A helical surface that mixes exposed hydrophobic side chains with acids and bases poses a problem of balance: a binder must cover nonpolar area without stripping water from charges it cannot pair. The target here was an AcrR family DNA-binding transcriptional regulator from Micrococcales, possibly a single domain of it.

Target sequence: MVTTSSGPPAADGRRLRGERSRRTVLDEAVQVASVEGLDALSLGRLADAVGASKSGVAGLFASRESLQLATVARARDVFVVDVFQRGIDAPRGLPRLWSTYCAWVDHSRRRVFRGGCFFRTVASEYDARPGTLRDTIRDALDSWSEHIQTLTTDAVERGDLDAGADAELLAFQLSAAYAYANDTALLHDDDAAYDRALEAARATLRGAGADPAGLTTG

Starting minibinder, 70 residues: KKKKDDDDDDEDEEKIIKKYAKKFNGKKLSKEAIEELLDAATKLGMTFRQVLKILRALADMREKDDDDDD

Modelled complex:
């Protein structure tokens, strides 16, 4: 005689999630990879995590590498929706540059990804490993750096920064402060590191001619 | 020697910009609109650089001075 308990877990969860989209798997994959890296991803692990069969997940991705590449693309999309959308609402020039930087710092602070900045994690994992994953990660990071340079150039053109301001160097300095803050905040469980990144960014932009009144958070 | 910077990338970008300019009709870029554009760009195999370029172009089009500030 079998004790009756409502909702047998394996059958119900598997049936409902047997039609789960590629996105559901990738949303879990980005979270796992943000903490443990892309090498930690496997079809079986993700199937278990989302309550799907291994064969069902294997049908969504041709290989482990294709899963890893799709995970990078999904993280990129989440980043754009979270960071770009908030920054682009500000007027062109220094307001947009500053708003974008604040949104970028806040993305890591809010743990949109459990491991902080997804791209810091996977870049560190793959930076010395030639191949398609490194190229894909590099292209994403370079594209974002170019975006920051464009926003900086816009600010120079509008007179919000000194005419001689070096957009490439400023983007490098802003990125470095962000990267160090992300790593430090995670290692120390100390979100004050993000405030130090904002202060470093203010100092950098003031040195390039920014009016301090334009660099407030709030 | 093959040219890497074909006009194909520019044509794809222009096509997406035209499509989403009509769809946005000068409105702010909502999260949903950005997500929809990202899905379309993925199907076309666009790079992240191309996606950011398109999004900046769309944002600049909606920044036109639609009126005077209130």
């Amino acid at each position: 005689m079998v004790t009756t308990s409502s909702g047998p877990p394996a059958a119900d969860g598997r049936r409902l999630r047997g039609e789960r989209s590629r996105r559901t798997v990738l949303d879990e994959a980005v979270q796992v990879a943000s903490v443990e890296g892309l090498d930690a991803l496997s079809l079986g692990r993700l199937a278990d995590a989302v309550g799907a069969s291994k064969s069902g997940v294997a049908g969504l991705f041709a290989s482990r590498e294709s899963l890893q590449l799709a995970t990078v693309a999904r993280a990129r999309d989440v980043f754009v929706v979270d960071v770009f959308q908030r920054g682009i609402d500000a007027p062109r020039g220094l307001p947009r540059l500053w708003s974008t930087y604040c949104a970028w710092v806040d993305h890591s602070r809010r743990r949109v990804f459990r491991g902080g900045c997804f791209f810091r994690t996977v870049a560190s994992e793959y930076d010395a490993r030639p191949g398609t994953l490194r190229d894909t990660i590099r292209d994403a990071l370079d594209s974002w750096s170019e975006h920051i340079q464009t926003l900086t150039t816009d600010a120079v053109e509008r007179g919000d920064l000194d005419a001689g301001a070096d957009a490439e160097l400023l983007a490098f300095q802003l990125s470095a402060a962000y990267a160090y803050a992300n790593d430090t905040a995670l290692l120390h469980d100390d979100d004050a590191a993000y405030d130090r990144a904002l202060e470093a960014a203010r100092a950098t932009l003031r040195g390039a001619g920014a009016d301090p009144a334009g660099l407030t958070t709030g | 020697k093959k040219k890497k910077d074909d006009d194909d990338d520019d044509e794809d970008e222009e096509k997406i910009i035209k499509k989403y300019a009509k769809k946005f009709n000068g409105k702010k870029l909502s999260k949903e609109a950005i997500e929809e554009l990202l899905d379309a760009a993925t199907k076309l195999g666009m790079t992240f650089r191309q996606v950011l370029k398109i999004l900046r172009a769309l944002a600049d089009m909606r920044e036109k001075d639609d009126d005077d500030d209130d």

All structures and binding effects were computed with a model, and none was measured. Each variant was made from the parent, the best design up to that point. Below, labels such as F84 always denote target residues, while binder residues are given by position.

## Variant 1: positions 48, 49 and 56

The substitutions, all in the binder's third helix, were F to H at position 48, R to T at 49 and R to D at 56. The phenylalanine had touched R76, V80, A140 and S143, the first arginine S143 and E146, and the second F84, H147 and T150.

The calculation disfavored the variant. Threonine hydrogen-bonded to S143, but histidine lost V80 and A140, and the short aspartate only grazed the target. Reduced packing was a likely cause.

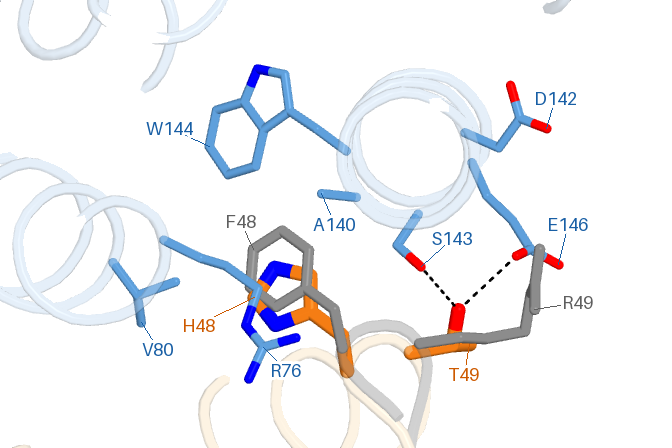
F to H at position 48 and R to T at 49 near R76, S143 and E146, with old side chains gray, new ones orange and target residues blue. These views use one predicted model apiece and draw its polar contacts as dashes; the text goes by what most predictions agree on, which may be fewer bonds.

## Variant 2: positions 49, 55 and 62

This variant combined R to N at position 49, L to W at 55 and R to N at 62. The old residues had, respectively, contacted S143 and E146, rested on F84 and paired with D89.

The result was a predicted loss. Position 49 kept both partners and tryptophan spread over V80, F84, Q85 and I88, but the D89 salt bridge vanished. Position 56 also left F84, perhaps crowded out by the large ring.

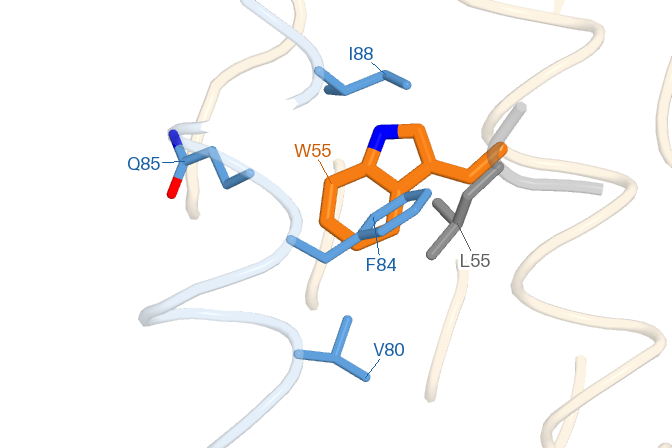
L to W at position 55, with V80, F84, Q85 and I88.

## Variant 3: positions 29, 52 and 60

The changes were L to F at loop position 29, whose backbone bonded to Q85; L to E at 52, which lay against F84, S143 and W144; and D to A at 60, the partner of R96.

They were predicted to diminish binding. Phenylalanine reached I88, but alanine gave up the salt bridge and glutamate lost W144. A charge beside aromatic rings probably carried a desolvation cost, despite a hydrogen bond to S143.

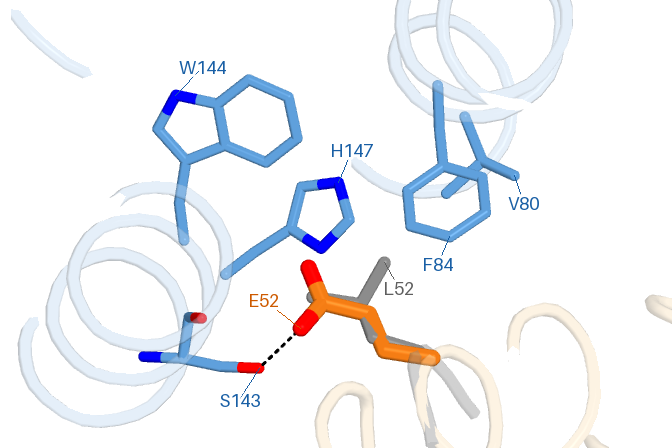
L to E at position 52, with F84, S143, W144 and H147.

## Variant 4: positions 48, 59 and 62

F to M at position 48 came with A to Q at 59 and R to Y at 62. The phenylalanine had covered R76, V80, A140 and S143, the alanine touched I88, and the arginine paired with D89.

This variant was superior by the score and became the parent. Methionine left V80 but reached F79 and W144, glutamine stayed on I88, and tyrosine found no lasting partner. The flexible methionine may have fitted better between the target helices, though new hydrogen bonds from position 42 to R76 and D77 could also have helped.

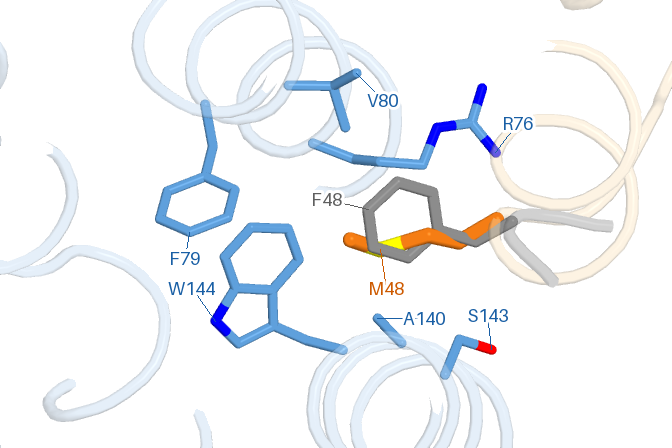
F to M at position 48, with R76, F79, A140 and W144.

## Variant 5: positions 56 and 59

R to H at position 56 replaced a hydrogen-bond partner of H147, and Q to W at 59 enlarged a residue touching I88.

The pair was inferior by the score. Histidine bonded to D154, and tryptophan contacted F84, I88 and R96. However, position 63 lost its salt bridges to R92 and R96, which may have outweighed the added packing.

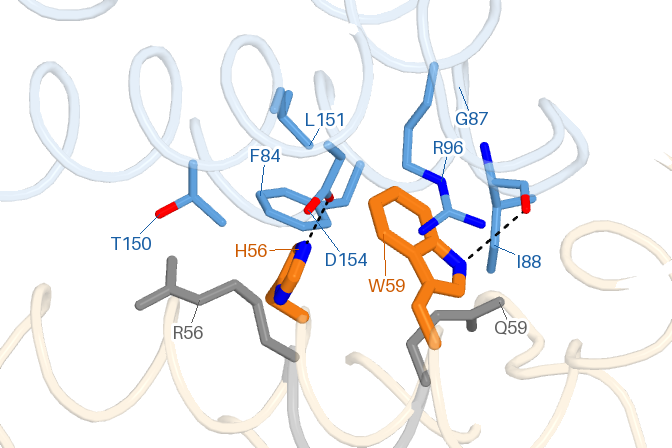
R to H at position 56 and Q to W at 59, with I88, R96 and D154.

## Variant 6: positions 35 and 63

E to M at position 35, on V81 from the binder's second helix, accompanied E to D at loop position 63, which paired with R92 and R96.

Predicted binding was essentially unchanged, and the parent was kept. Methionine still touched V81 and aspartate still paired with R96, so each apparently did much of its predecessor's job.

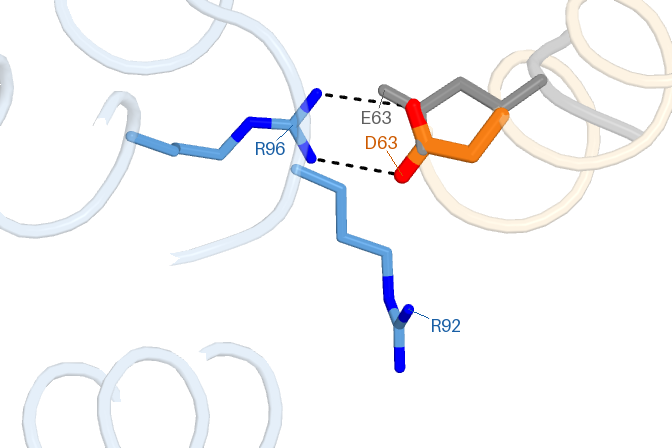
E to D at position 63, with R92 and R96.

## Variant 7: positions 34 and 52

The substitutions were I to V at position 34, which touched V81 and Q85, and L to I at 52, which touched S143 and W144.

The calculation rated them about level with the parent, which stayed. Valine kept only Q85, while isoleucine met F84 and H147 instead, seemingly an even trade of contacts.

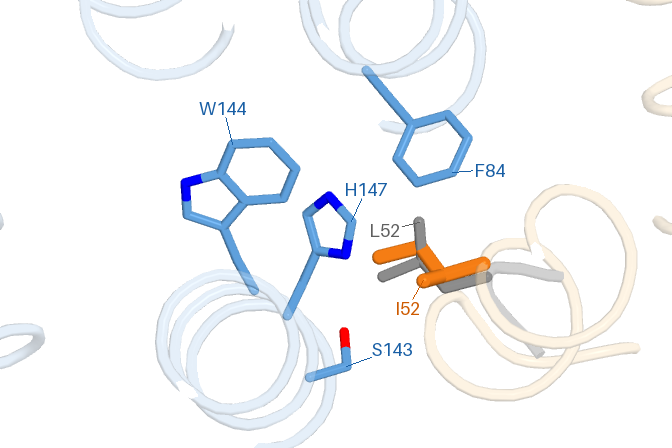
L to I at position 52, with F84, S143, W144 and H147.

## Variant 8: positions 34, 49 and 56

I to Q at position 34 was joined by R to H at 49 and R to M at 56. The isoleucine had touched V81 and Q85, while the arginines made a salt bridge to E146 and a hydrogen bond to H147, respectively.

A predicted loss followed. Glutamine bonded to Q85 but left V81, histidine held E146 by a hydrogen bond alone, and methionine lay against F84 and H147. Weaker polar anchoring may have contributed.

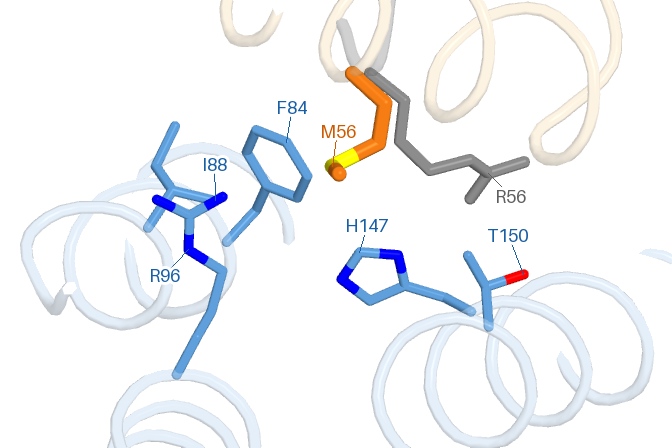
R to M at position 56, with F84 and H147.

## Variant 9: positions 28, 29 and 55

Two loop substitutions, K to R at position 28 and L to P at 29, came with L to M at 55. The lysine had paired with D89, and the leucines touched I88 and F84, respectively.

The calculation favored this variant, and all three were carried forward. Each kept its partner, and arginine added I88 packing and a hydrogen bond to the Q85 backbone. Its branched guanidinium group can serve several acceptors, and proline may have stiffened the loop, but the contributions were not separated.

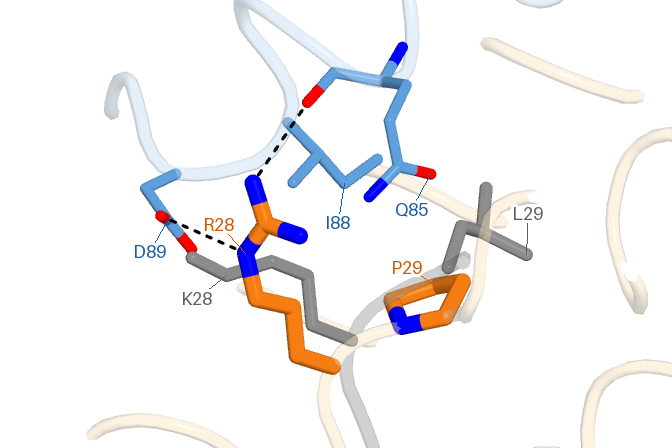
K to R at position 28 and L to P at 29 near Q85, I88 and D89, with the old binder overlaid on the new pose.

## Variant 10: positions 10 and 31

D to E at position 10 lay outside the interface. K to Q at 31 altered a residue contacting V81 and Q85.

There was no clear predicted change, so the parent remained. Glutamine kept only V81 and the loop lost contacts with Q85 and I88, possibly offset by a new salt bridge from position 49 to D139.

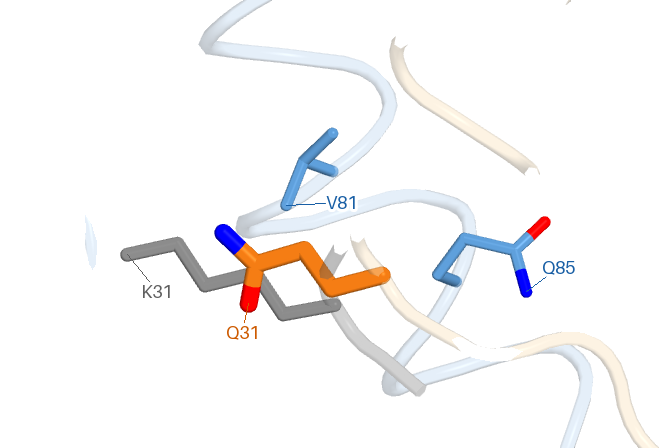
K to Q at position 31, with V81 and Q85.

## Variant 11: positions 55 and 62

M to Q at position 55 changed a neighbor of F84. Y to E at 62 replaced a ring that, in this parent, touched I88 and hydrogen-bonded to D89.

The pair was predicted to diminish binding. Glutamine stayed on F84 and bonded to Q85, while glutamate disengaged. An amide is plausibly a poorer cover for F84, and D89 may have repelled the new acid.

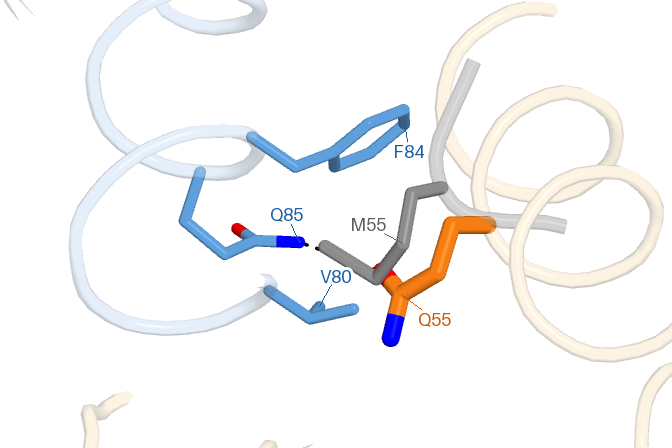
M to Q at position 55, with V80, F84 and Q85.

## Variant 12: positions 29, 34 and 55

P to L at position 29 and M to L at 55 restored the starting residues against I88 and F84. I to V at 34 shortened a side chain touching V81 and Q85.

The variant was disfavored by the calculation. Both leucines kept their partners, valine lost Q85, and position 28 lost Q85 and I88. Similar losses had been tolerated before, so the contacts did not clearly explain the result.

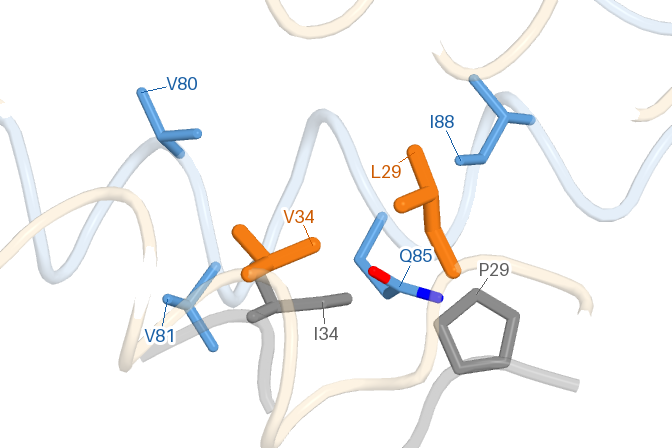
I to V at position 34 and P to L at 29, with V81, Q85 and I88.

## Variant 13: positions 48 and 51

The changes were M to N at position 48, which lay among R76, F79, V80, A140 and S143, and V to E at 51, which touched V80.

They gave a predicted gain and formed the new parent. Asparagine hydrogen-bonded to R76 and D139, and glutamate made a salt bridge with R76, although close to D77. Pairing with this charged patch apparently repaid the lost hydrophobic contact. A new bridge from position 31 to D82 may also have counted.

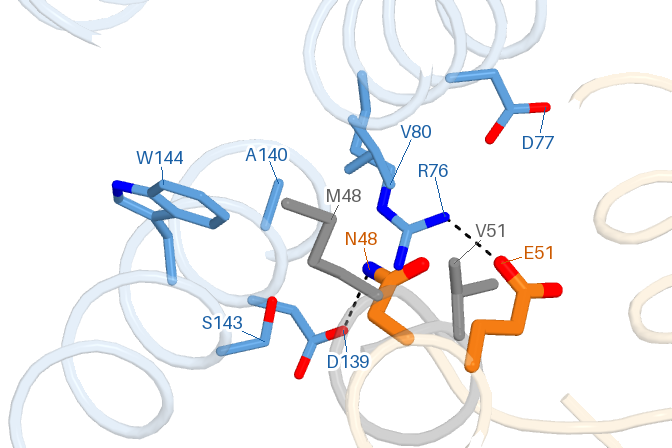
M to N at position 48 and V to E at 51, with R76, D77 and D139.

## Variant 14: positions 52 and 55

L to Y at position 52 enlarged the residue nestled among V80, F84, S143 and W144. M to N at 55 shortened its neighbor on F84.

The predicted loss was large. Yet both kept their partners, and tyrosine added H147, so the contacts alone gave no explanation. Crowding, or polar groups buried against a nonpolar surface, may have been responsible.

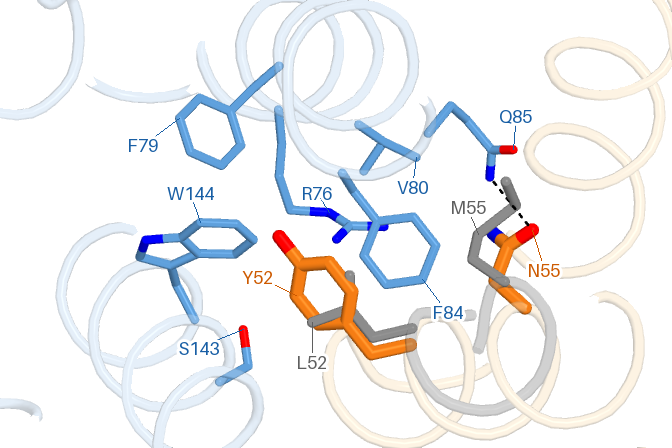
L to Y at position 52 and M to N at 55, with V80, F84 and W144.

## Variant 15: positions 28, 31 and 51

This variant carried R to V at position 28, K to T at 31 and E to D at 51. The old residues had formed salt bridges with D89, D82 and R76, respectively.

It was far inferior by the score. Valine and threonine lost steady contact, aspartate was left near the like-charged D77, and the binder shifted. The shorter side chains probably could not replace these long, charged anchors.

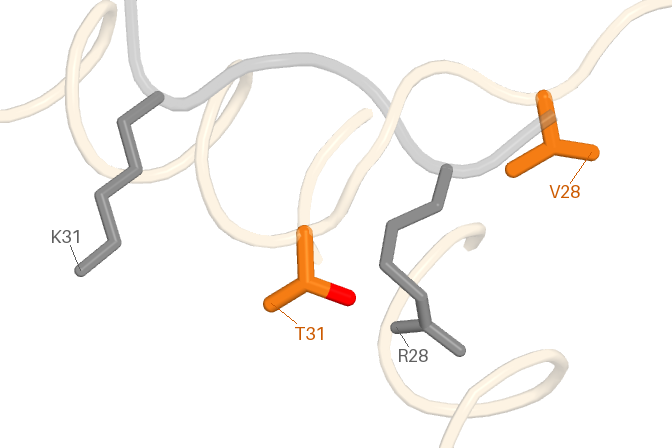
R to V at position 28 and K to T at 31, with the old binder overlaid on the new pose and no target residue near enough to draw.

## Variant 16: positions 59 and 60

Q to T at position 59 altered a residue touching F84, I88 and R96 and bonded to the G87 backbone. D to S at 60 replaced the partner of R92 and R96.

The calculation disfavored the pair. Threonine retained only F84 and I88, and serine merely brushed R92, suggesting that the lost polar interactions mattered.

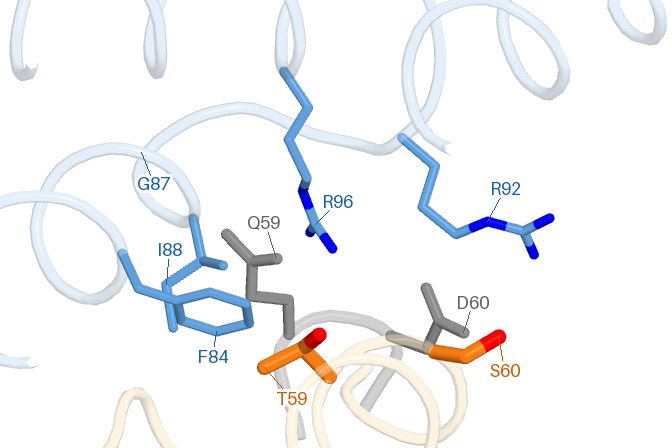
Q to T at position 59 and D to S at 60, with G87, R92 and R96.

## Variant 17: positions 28, 38 and 52

R to Q at position 28 came with L to W at 38 and L to M at 52. The arginine had held D89 and the backbone of Q85 and R86. Position 38 had touched D77 and V80, and position 52 the patch around F84.

Binding was predicted to diminish sharply. Glutamine touched only I88, tryptophan met R76 and V80, and methionine exchanged F84 and S143 for H147. Losing the arginine's network was one plausible cause, and altered packing another.

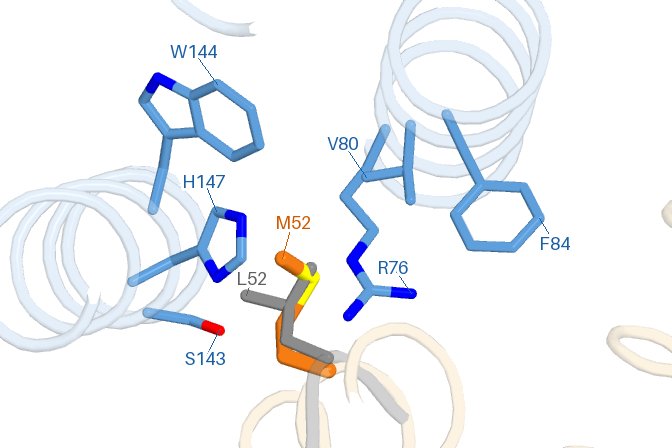
L to M at position 52, with V80, F84, W144 and H147.

## Variant 18: positions 34, 52 and 60

The substitutions were I to V at position 34, on V81 and Q85; L to G at 52, on V80, F84, S143 and W144; and D to S at 60, paired with R92 and R96.

The calculation strongly disfavored them. Valine touched V81 and F84, but positions 52 and 60 lost all steady contact. Glycine probably left a cavity and may have weakened the helix, compounding the missing salt bridges.

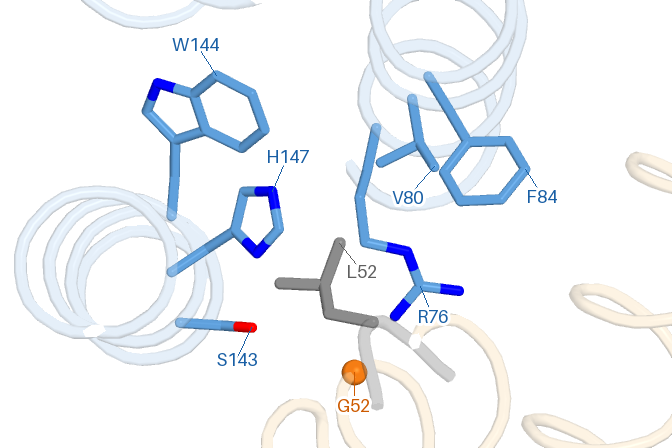
L to G at position 52, with V80, F84, S143 and W144.

## The resulting design

The best design was variant 13, far superior to the start by the score. It accumulated the substitutions of variants 4, 9 and 13, with asparagine superseding methionine at position 48.

Final sequence: KKKKDDDDDDEDEEKIIKKYAKKFNGKRPSKEAIEELLDAATKLGMTNRQELKIMRALQDMYEKDDDDDD

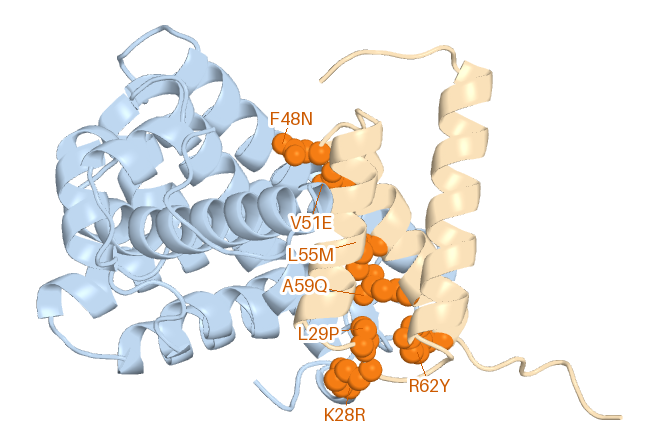
The final complex, with the target pale blue, the binder pale orange and side chains that differ from the start as orange spheres.

Because substitutions always came in groups, single-position preferences remain inferences. The predictions favored a nonpolar center: leucine at position 52 against V80, F84 and W144, with isoleucine apparently tolerated, methionine at 55 on F84, and aliphatic residues at 34 and 38 over V81 and V80.

Around it, they favored matched polar groups. These were arginine at position 28 for D89 and the nearby backbone, asparagine at 48 and glutamate at 51 for R76, arginines at 49 and 56 for E146 and H147, glutamine at 59 for the G87 backbone, and an acid at 60 for R92 and R96. Positions 31, 35 and 63 allowed some variation. The changes to avoid, by these predictions, were polar residues, bulky rings or glycine in the center, and shortening the charged side chains at positions 28, 51, 56 and 60.